Designing a minibinder against a Burkholderia papain-like cysteine peptidase

A cysteine is the signature residue of papain-like peptidases, and one lies at the site explored here on a family member from Burkholderia.

The target sequence, possibly one domain of the protein: MYDHYISLGINCEAGFQFRRALGRDRSSFFNWNVTPPDALEKLLECDFADIGLPENLRFEGNGTLVRDVLYDYHFHWLGERLDSVNDGASDEFRSNRSRLDHLVEKFRTTLRAGSRIAFFYTCNGGDVLDRLPRIEALLDGKHGAKEFTLVALLSAEHAAQARTFESPRLVCRTVKRFAPWSDATDGHVSSWDALFREFPHASPMTLAGY

The starting binder, 71 residues long: MSESIEEIIDKIENGELDDMEAKEILKSAKESGDLPKLIKAAKEEVNESGGDNDDAYFFLLFKMEKIMEEQ

Computed backbone of the complex, before any changes:
Amino acid sequence: MYDHYISLGINCEAGFQFRRALGRDRSSFFNWNVTPPDALEKLLECDFADIGLPENLRFEGNGTLVRDVLYDYHFHWLGERLDSVNDGASDEFRSNRSRLDHLVEKFRTTLRAGSRIAFFYTCNGGDVLDRLPRIEALLDGKHGAKEFTLVALLSAEHAAQARTFESPRLVCRTVKRFAPWSDATDGHVSSWDALFREFPHASPMTLAGY
Amino acid sequence: MSESIEEIIDKIENGELDDMEAKEILKSAKESGDLPKLIKAAKEEVNESGGDNDDAYFFLLFKMEKIMEEQ
Repeated sequence: MYDHYISLGINCEAGFQFRRALGRDRSSFFNWNVTPPDALEKLLECDFADIGLPENLRFEGNGTLVRDVLYDYHFHWLGERLDSVNDGASDEFRSNRSRLDHLVEKFRTTLRAGSRIAFFYTCNGGDVLDRLPRIEALLDGKHGAKEFTLVALLSAEHAAQARTFESPRLVCRTVKRFAPWSDATDGHVSSWDALFREFPHASPMTLAGY
Repeated sequence: MSESIEEIIDKIENGELDDMEAKEILKSAKESGDLPKLIKAAKEEVNESGGDNDDAYFFLLFKMEKIMEEQ
């Protein structure tokens, strides 16, 4: 049984599946972001140092998506898009920065609490494969997680290759299909339900935290 | 909309709306001009919780994008 489900990326698919299975919001730094493998590794290595600094933010398109160019991850700006020139002094910038800081502290506290955690990383491509052992090691050594399973969700073509990296805390699984990038809520429900039966949550009805 | 903004936010937060129900509520809110109020209420919930209850806001954001694309 696991006390927490925590998404590490790559996108919002896992967060929506956790919401569906557990029935409630499990606010997490990674849930609503786009976090490629390089960004994930660097965020963990640096312990989120200097995330969200105004000089590193790029407001892209007409949506709420913002790129942090220091790490090369994207997050959703909470609220209306502001002026792309002087957003560092605004109340909206301070609110978004405060939210990011809160979610990082929640991540740190949860990992160090000695709870049993199922981490999920959803990646249709193979570019995470050689990073998985490093990510596992960082969750332990840098962030203090002791009782966990890192579940790498890969396409079938990459999952067979990834089995050479499996360990007691690092497992590779497949889903029948991944949610399309255009709609992260459209994941394959029965594949995810099988995962949740294999890596069951201790309190599946309602939870505070993760 | 026949339901209050607060009732809708509560249902989203408690996982009480399936995709079809959510789309119907959002479409009705768009047609009645209440969509900005709904988004504002979800954002206020995130702010009041210190950033912790953010899934209602993001659920609305993602479903709103899908509704807009279907037009």

All structures and binding changes here come from a computer model's assessment of each variant's interface, not from measurement. Each mutant is built on and compared with the best design so far, called the parent. The first parent has no reliably modelled position on the target.

1. What does p.Asn53Tyr/p.Phe62Trp do in the binder's fourth helix? Prediction: a loss. Both replacements install larger aromatic side chains, but neither parent nor mutant docks convincingly, so contacts cannot explain the difference. The parent stays.

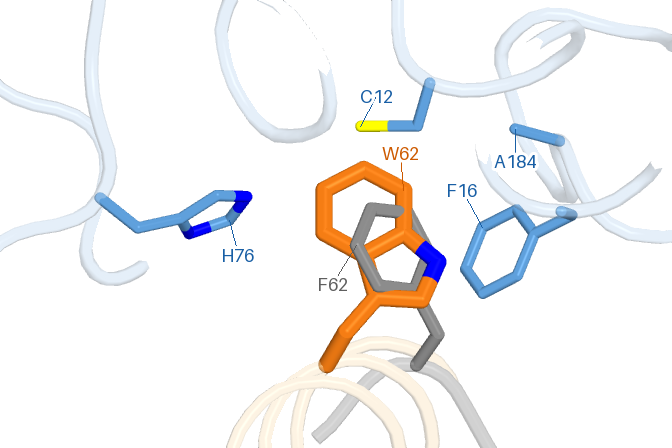
The p.Phe62Trp replacement near target Cys12, Phe16 and His76, with old side chains gray, new ones orange and target residues blue. Dashes in these pictures mark polar contacts in a single prediction; the text goes by what most predictions agree on, which may be fewer bonds.

2. How does p.Asn53His/p.Tyr57Asn fare in the same helix? Prediction: the modelled interface deteriorates. One position gains a ring and the other loses one. With the placement still uncertain, the cause is unclear, and both replacements are dropped.

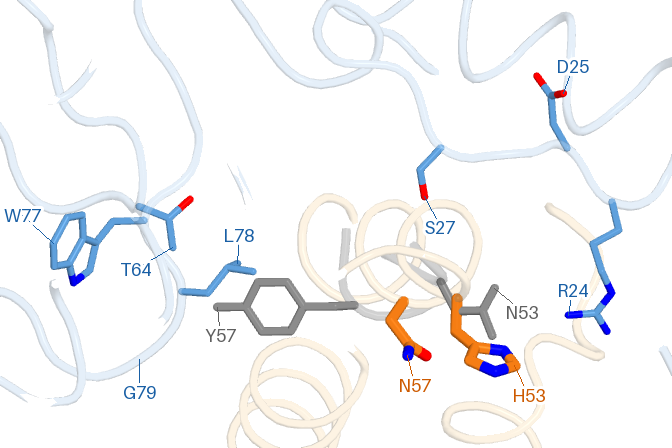
The p.Asn53His/p.Tyr57Asn replacements near target Asp25, Ser27 and Leu78.

3. What about p.Asp52Thr/p.Asp55Glu, also in helix 4? Prediction: a loss. The mutant removes one negative charge and extends the reach of another, yet still finds no dependable binding position. The starting design remains the parent.

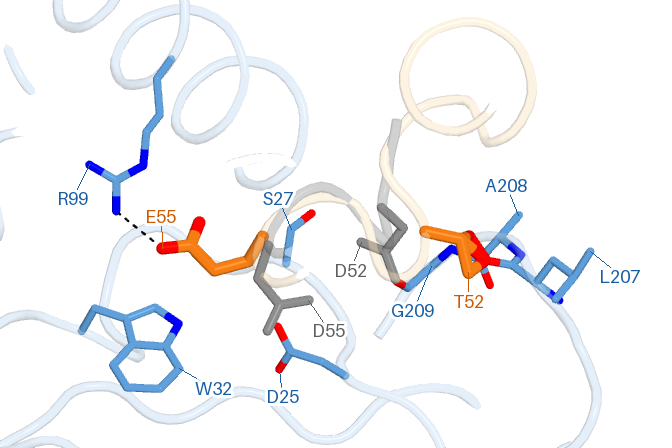
The p.Asp52Thr/p.Asp55Glu replacements near target Asp25, Ser27 and Trp32, with the old binder overlaid on the new pose.

4. What follows from p.Lys43Met/p.Gly50Asn, in helix 3 and the loop after it? Prediction: a gain, and a defined binding position emerges. Binder Met43 rests against target Leu78, a natural hydrophobic pairing. Binder Asn50 offers an amide that glycine lacks, hydrogen bonding to target Ser98 and the Arg99 backbone while lying against His102. Either replacement could be responsible, and both enter the new parent.

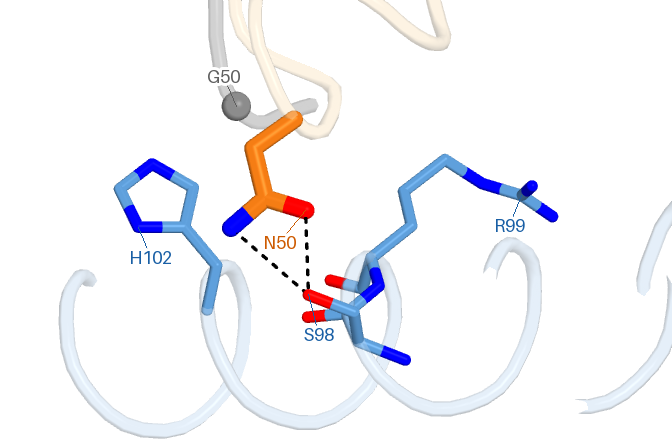
The p.Gly50Asn replacement beside target Ser98, Arg99 and His102.

5. How does the binder respond to p.Ile12Leu/p.Phe62Leu, in helices 1 and 4? Prediction: a large loss. In the parent, binder Ile12 bonds to target Arg19 through its backbone, while binder Phe62 presses against target Cys12 and Phe16. The mutant cannot be placed reliably. Leucine keeps the same backbone groups, so the missing ring is the likelier cause. Neither replacement is kept.

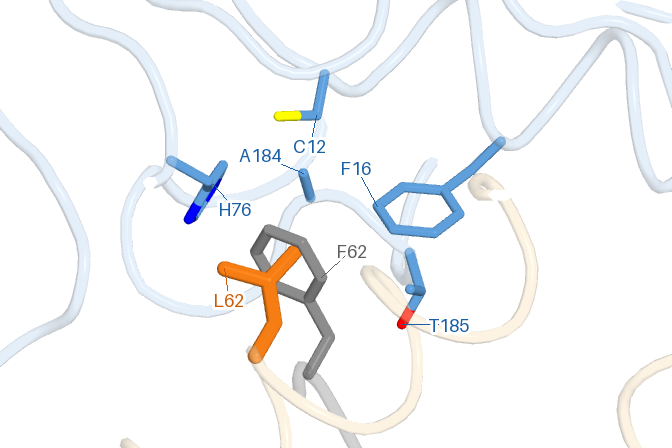
The p.Phe62Leu replacement near target Cys12 and Phe16.

6. What happens with p.Phe59Glu/p.Phe62Thr on helix 4? Prediction: the modelled interface deteriorates sharply, and the docking becomes uncertain. The parent's Phe59 lies along target Arg19, and its Phe62 covers target Cys12 and Phe16. Glutamate could in principle pair with arginine, but two polar side chains probably cannot replace that much nonpolar surface. The parent stands.

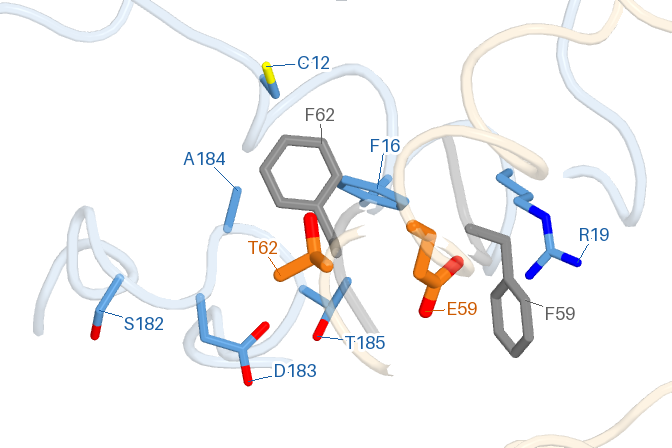
The p.Phe59Glu/p.Phe62Thr replacements near target Cys12, Phe16 and Arg19, overlaid on the parent's pose.

7. Where does p.Gly51Ile/p.Asp52Asn, at the entry to helix 4, lead? Prediction: to a large loss, with no settled placement. The parent's Gly51 grazes target Ser27, Arg99 and Leu103, where isoleucine may not fit. Its Asp52 hydrogen bonds to target His102 and forms a salt bridge with Lys106, which neutral asparagine cannot do. Either change could matter, and both are discarded.

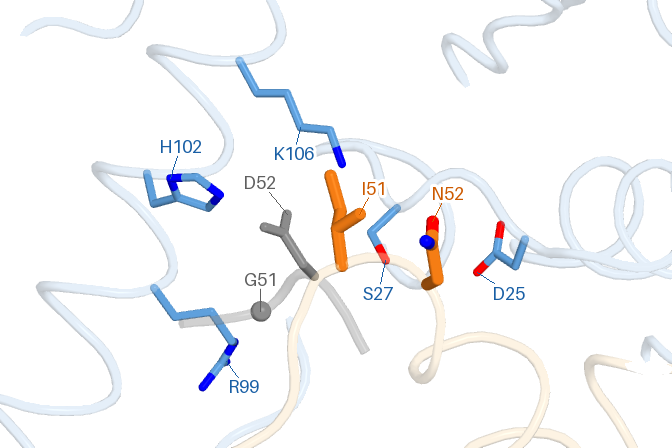
The p.Gly51Ile/p.Asp52Asn replacements near target Ser27, His102 and Lys106, overlaid on the parent's pose.

8. What is the effect of p.Ile12His/p.Phe58Met, in helices 1 and 4? Prediction: essentially no change. Binder Met58 meets target Trp32 and His76 as phenylalanine did, suggesting that another sizeable hydrophobic group can serve. Binder His12 hydrogen bonds to target Arg19, whose salt bridge shifts from binder Asp55 to Glu13. Binder Asn47 also gains a bond to the target's Leu78 backbone. The parent is retained.

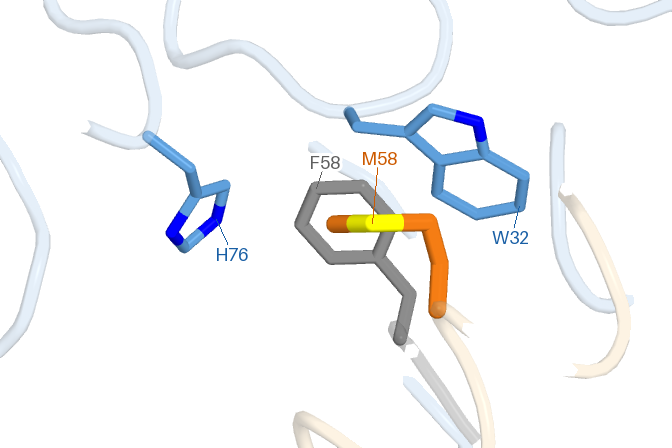
The p.Phe58Met replacement beside target Trp32 and His76.

9. How does p.Asp52Gln/p.Phe58Ser compare? Prediction: a large loss, leaving the binder's position unresolved. Glutamine lacks the charge that paired with target Lys106, and serine is probably too small and polar to cover target Trp32 and His76. The two effects cannot be separated, and the mutant is set aside.

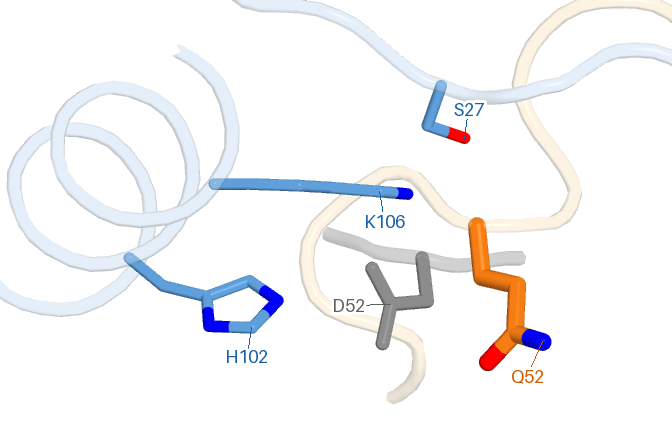
The p.Asp52Gln replacement near target His102 and Lys106, overlaid on the parent's pose.

10. What comes of p.Asp52Gln/p.Asp55Tyr? Prediction: the modelled interface deteriorates, and no clear docking survives. The parent's Asp55 forms a salt bridge with target Arg19 but sits close to the like charge of target Asp25. Tyrosine removes that repulsion while adding bulk, and the mutant gives up the acids facing both Arg19 and Lys106, which may outweigh any relief. It is not kept.

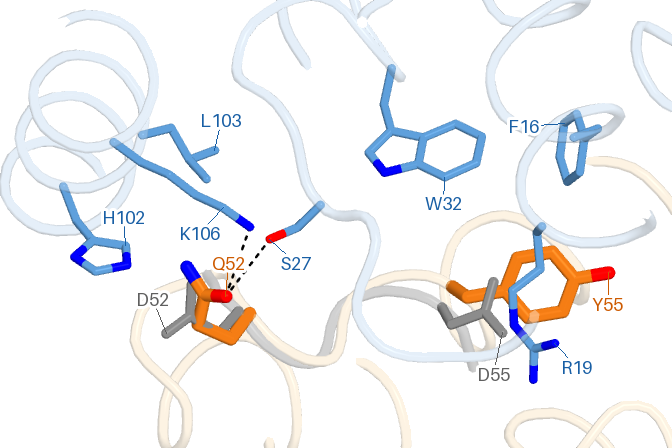
The p.Asp52Gln/p.Asp55Tyr replacements near target Arg19, His102 and Lys106.

11. And p.Asp52Glu/p.Asp55Gly, at the same two positions? Prediction: a large gain. Binder Glu52 preserves the bonds to target His102 and Lys106, and its longer chain also lies along Lys106. Binder Gly55 surrenders the Arg19 salt bridge but removes the charge beside target Asp25. The backbones of binder Ala56 and Leu17 now bond to target Asp25 and Arg19 respectively, and binder Lys66 reaches target Asp183. A closer fit is a plausible reason, though the credit belongs to the pair. This mutant becomes the parent.

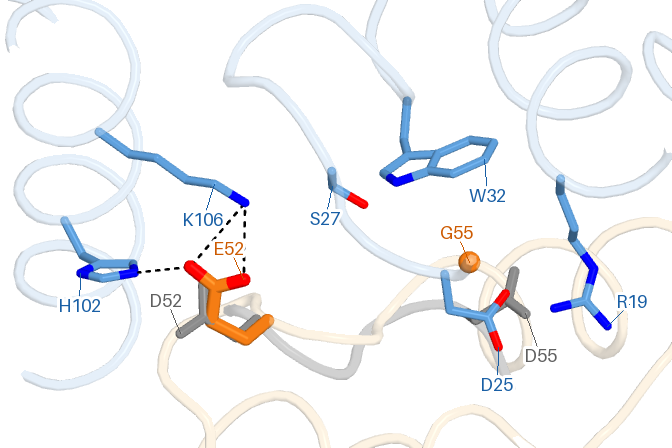
The p.Asp52Glu/p.Asp55Gly replacements near target Arg19, Asp25, His102 and Lys106.

12. What does p.Met43Tyr/p.Lys66Leu, in helices 3 and 4, bring? Prediction: a large loss. Binder Tyr43 still contacts target Leu78 and Gly79, but Leu66 only brushes target Asp183, an acid better suited to lysine. Target Arg19 loses its links to binder Leu17 and Asp19 while gaining one to the Ile12 backbone, which suggests a shift in the binder's seating. The parent is unchanged.

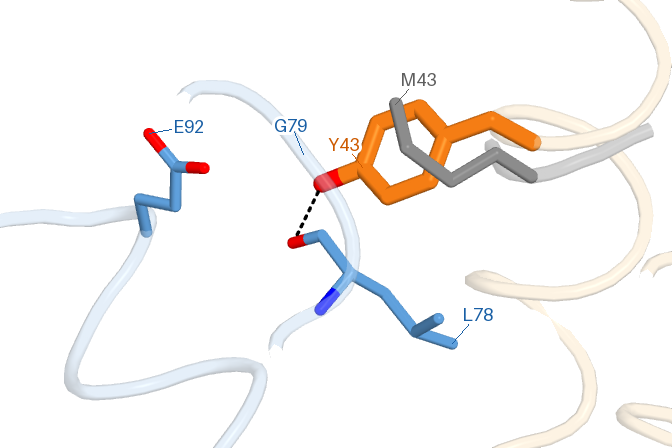
The p.Met43Tyr replacement near target Leu78 and Gly79.

13. How does helix 4 take p.Asp54Asn/p.Leu61Met? Prediction: the modelled interface deteriorates. Binder Asn54 keeps aspartate's hydrogen bonds to target Ser27 and Trp32, and position 61 makes no lasting target contact with either side chain. Elsewhere, binder Asn47 slips off target Leu78, and binder Lys63 off target Thr185. The local contacts do not explain the loss, and the mutant is dropped.

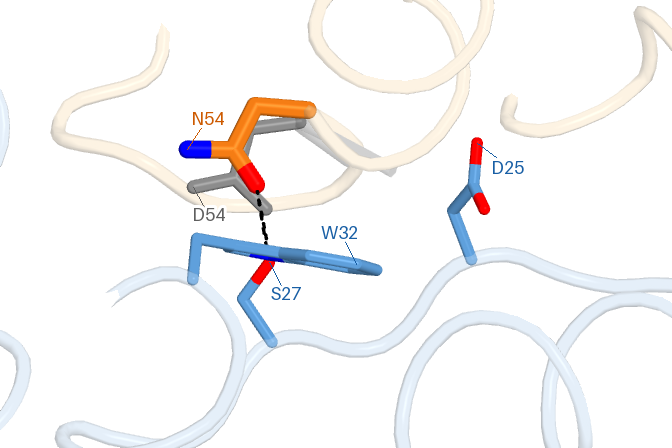
The p.Asp54Asn replacement beside target Ser27 and Trp32.

14. What if the replacements are p.Glu52Gln/p.Asp54Asn? Prediction: a large loss, with the binding position now in doubt. Asn54 left the binder docked in the previous mutant, so suspicion falls on Gln52, which matches glutamate's length but cannot form a salt bridge with target Lys106. Removing both charges may compound the effect. The parent keeps its acids.

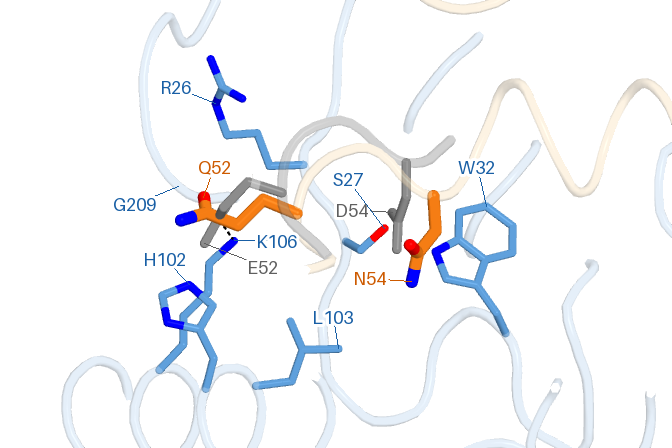
The p.Glu52Gln/p.Asp54Asn replacements near target Ser27, Trp32, His102 and Lys106.

15. What results from p.Asp19Ala/p.Asn53Leu, in helices 2 and 4? Prediction: the modelled interface deteriorates greatly. Alanine abolishes binder Asp19's salt bridge with target Arg19, while binder Leu53 only skims target Asp25 and Ser27. Binder Phe59 moves against Arg19, but Met43 leaves target Leu78 and Gly79, and Phe58 leaves target Phe16. The salt bridge may help hold the binder's orientation. Neither replacement carries forward.

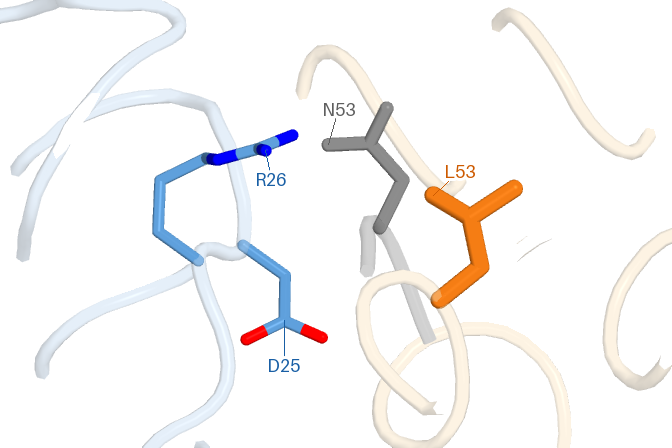
The p.Asn53Leu replacement near target Asp25 and Arg26.

16. What does p.Asp34Glu/p.Asn47Arg do in helix 3? Prediction: a gain. Binder position 34 stays clear of the target. Binder Arg47 leans on target Ser95, replacing asparagine's hydrogen bond there and its contact with Leu78. A backbone bond forms between binder Gly15 and target Asp25, while binder Lys63 loosens against target Thr185. These trades do not clearly explain the gain, but both replacements are kept.

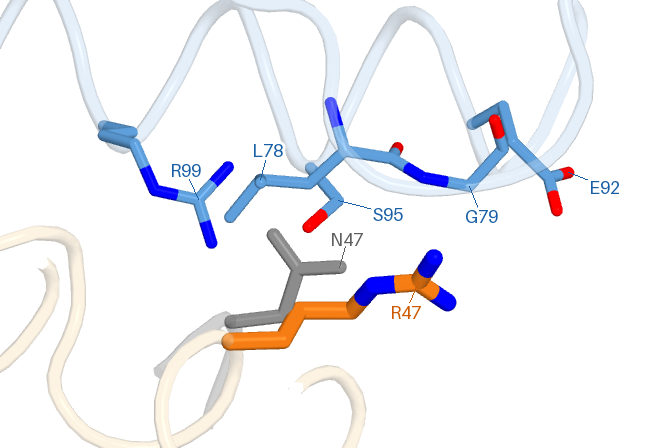
The p.Asn47Arg replacement near target Leu78, Glu92 and Ser95.

17. How does p.Asn50Asp/p.Phe58Ala turn out? Prediction: a large loss. Binder Asp50 retains target Ser98 and His102 but loses the bond to the Arg99 backbone, perhaps because a carboxylate cannot donate a hydrogen bond. Binder Ala58 reaches only target Trp32, where phenylalanine also met Phe16, His76 and Leu78. Despite some new contacts nearby, binder Gly15, Leu17 and Asp19 all lose their bonds to the target. Both replacements plausibly contribute, and the parent stays.

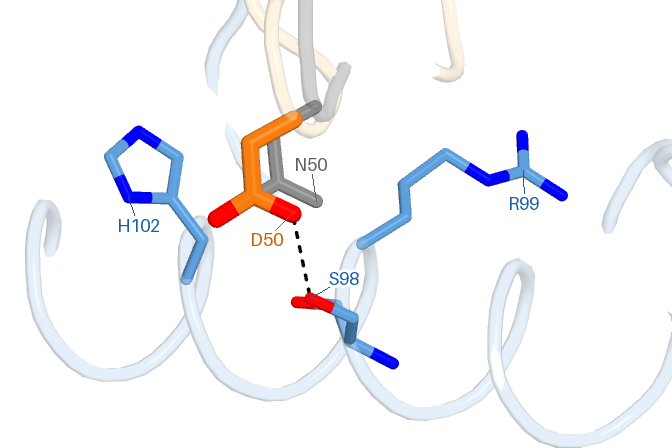
The p.Asn50Asp replacement beside target Ser98, Arg99 and His102.

The best design is mutant 16, which carries p.Asp34Glu/p.Lys43Met/p.Asn47Arg/p.Gly50Asn/p.Asp52Glu/p.Asp55Gly. It shows a large predicted gain over the start and a confidently modelled interface.

Its sequence: MSESIEEIIDKIENGELDDMEAKEILKSAKESGELPKLIKAAMEEVRESNGENDGAYFFLLFKMEKIMEEQ

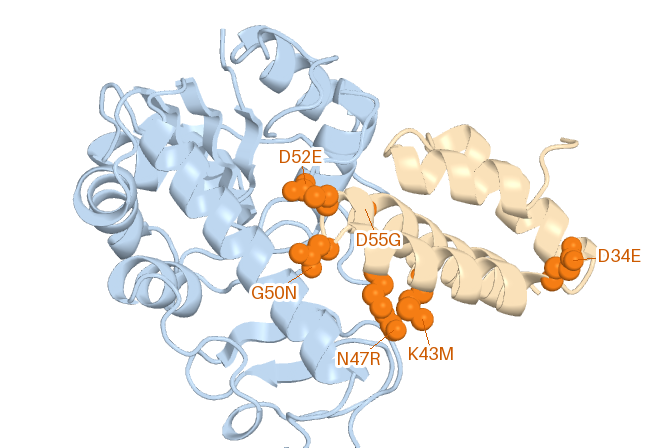
The final complex, with the target pale blue, the binder pale orange and side chains that differ from the start as orange spheres.

What does this target want? Replacements came in pairs, so each preference is an inference. The predictions favor a hydrophobic face on binder helix 4: phenylalanine at 58 against target Phe16, Trp32, His76 and Leu78, and at 59 and 62 against Phe16 and Thr185. Methionine appears tolerable at 58. Binder Met43 and Tyr57 add further cover for target Leu78.

Around that face, the predictions favor complementary polar groups. Binder Glu52 meets target His102 and Lys106, Asp19 pairs with target Arg19, Asp54 with target Arg99, and Lys63 and Lys66 face target Asp183. Binder Asn50 bonds to target Ser98 and the Arg99 backbone, with Arg47 against Ser95. Glycines at 51 and 55 probably leave room for backbone bonds to target Ser27 and Asp25.

The predictions disfavor mutants that neutralize the binder's acids at 19, 52 or 54, shrink 58 to serine or alanine, remove the ring at 62, or put bulk at 51 or 55.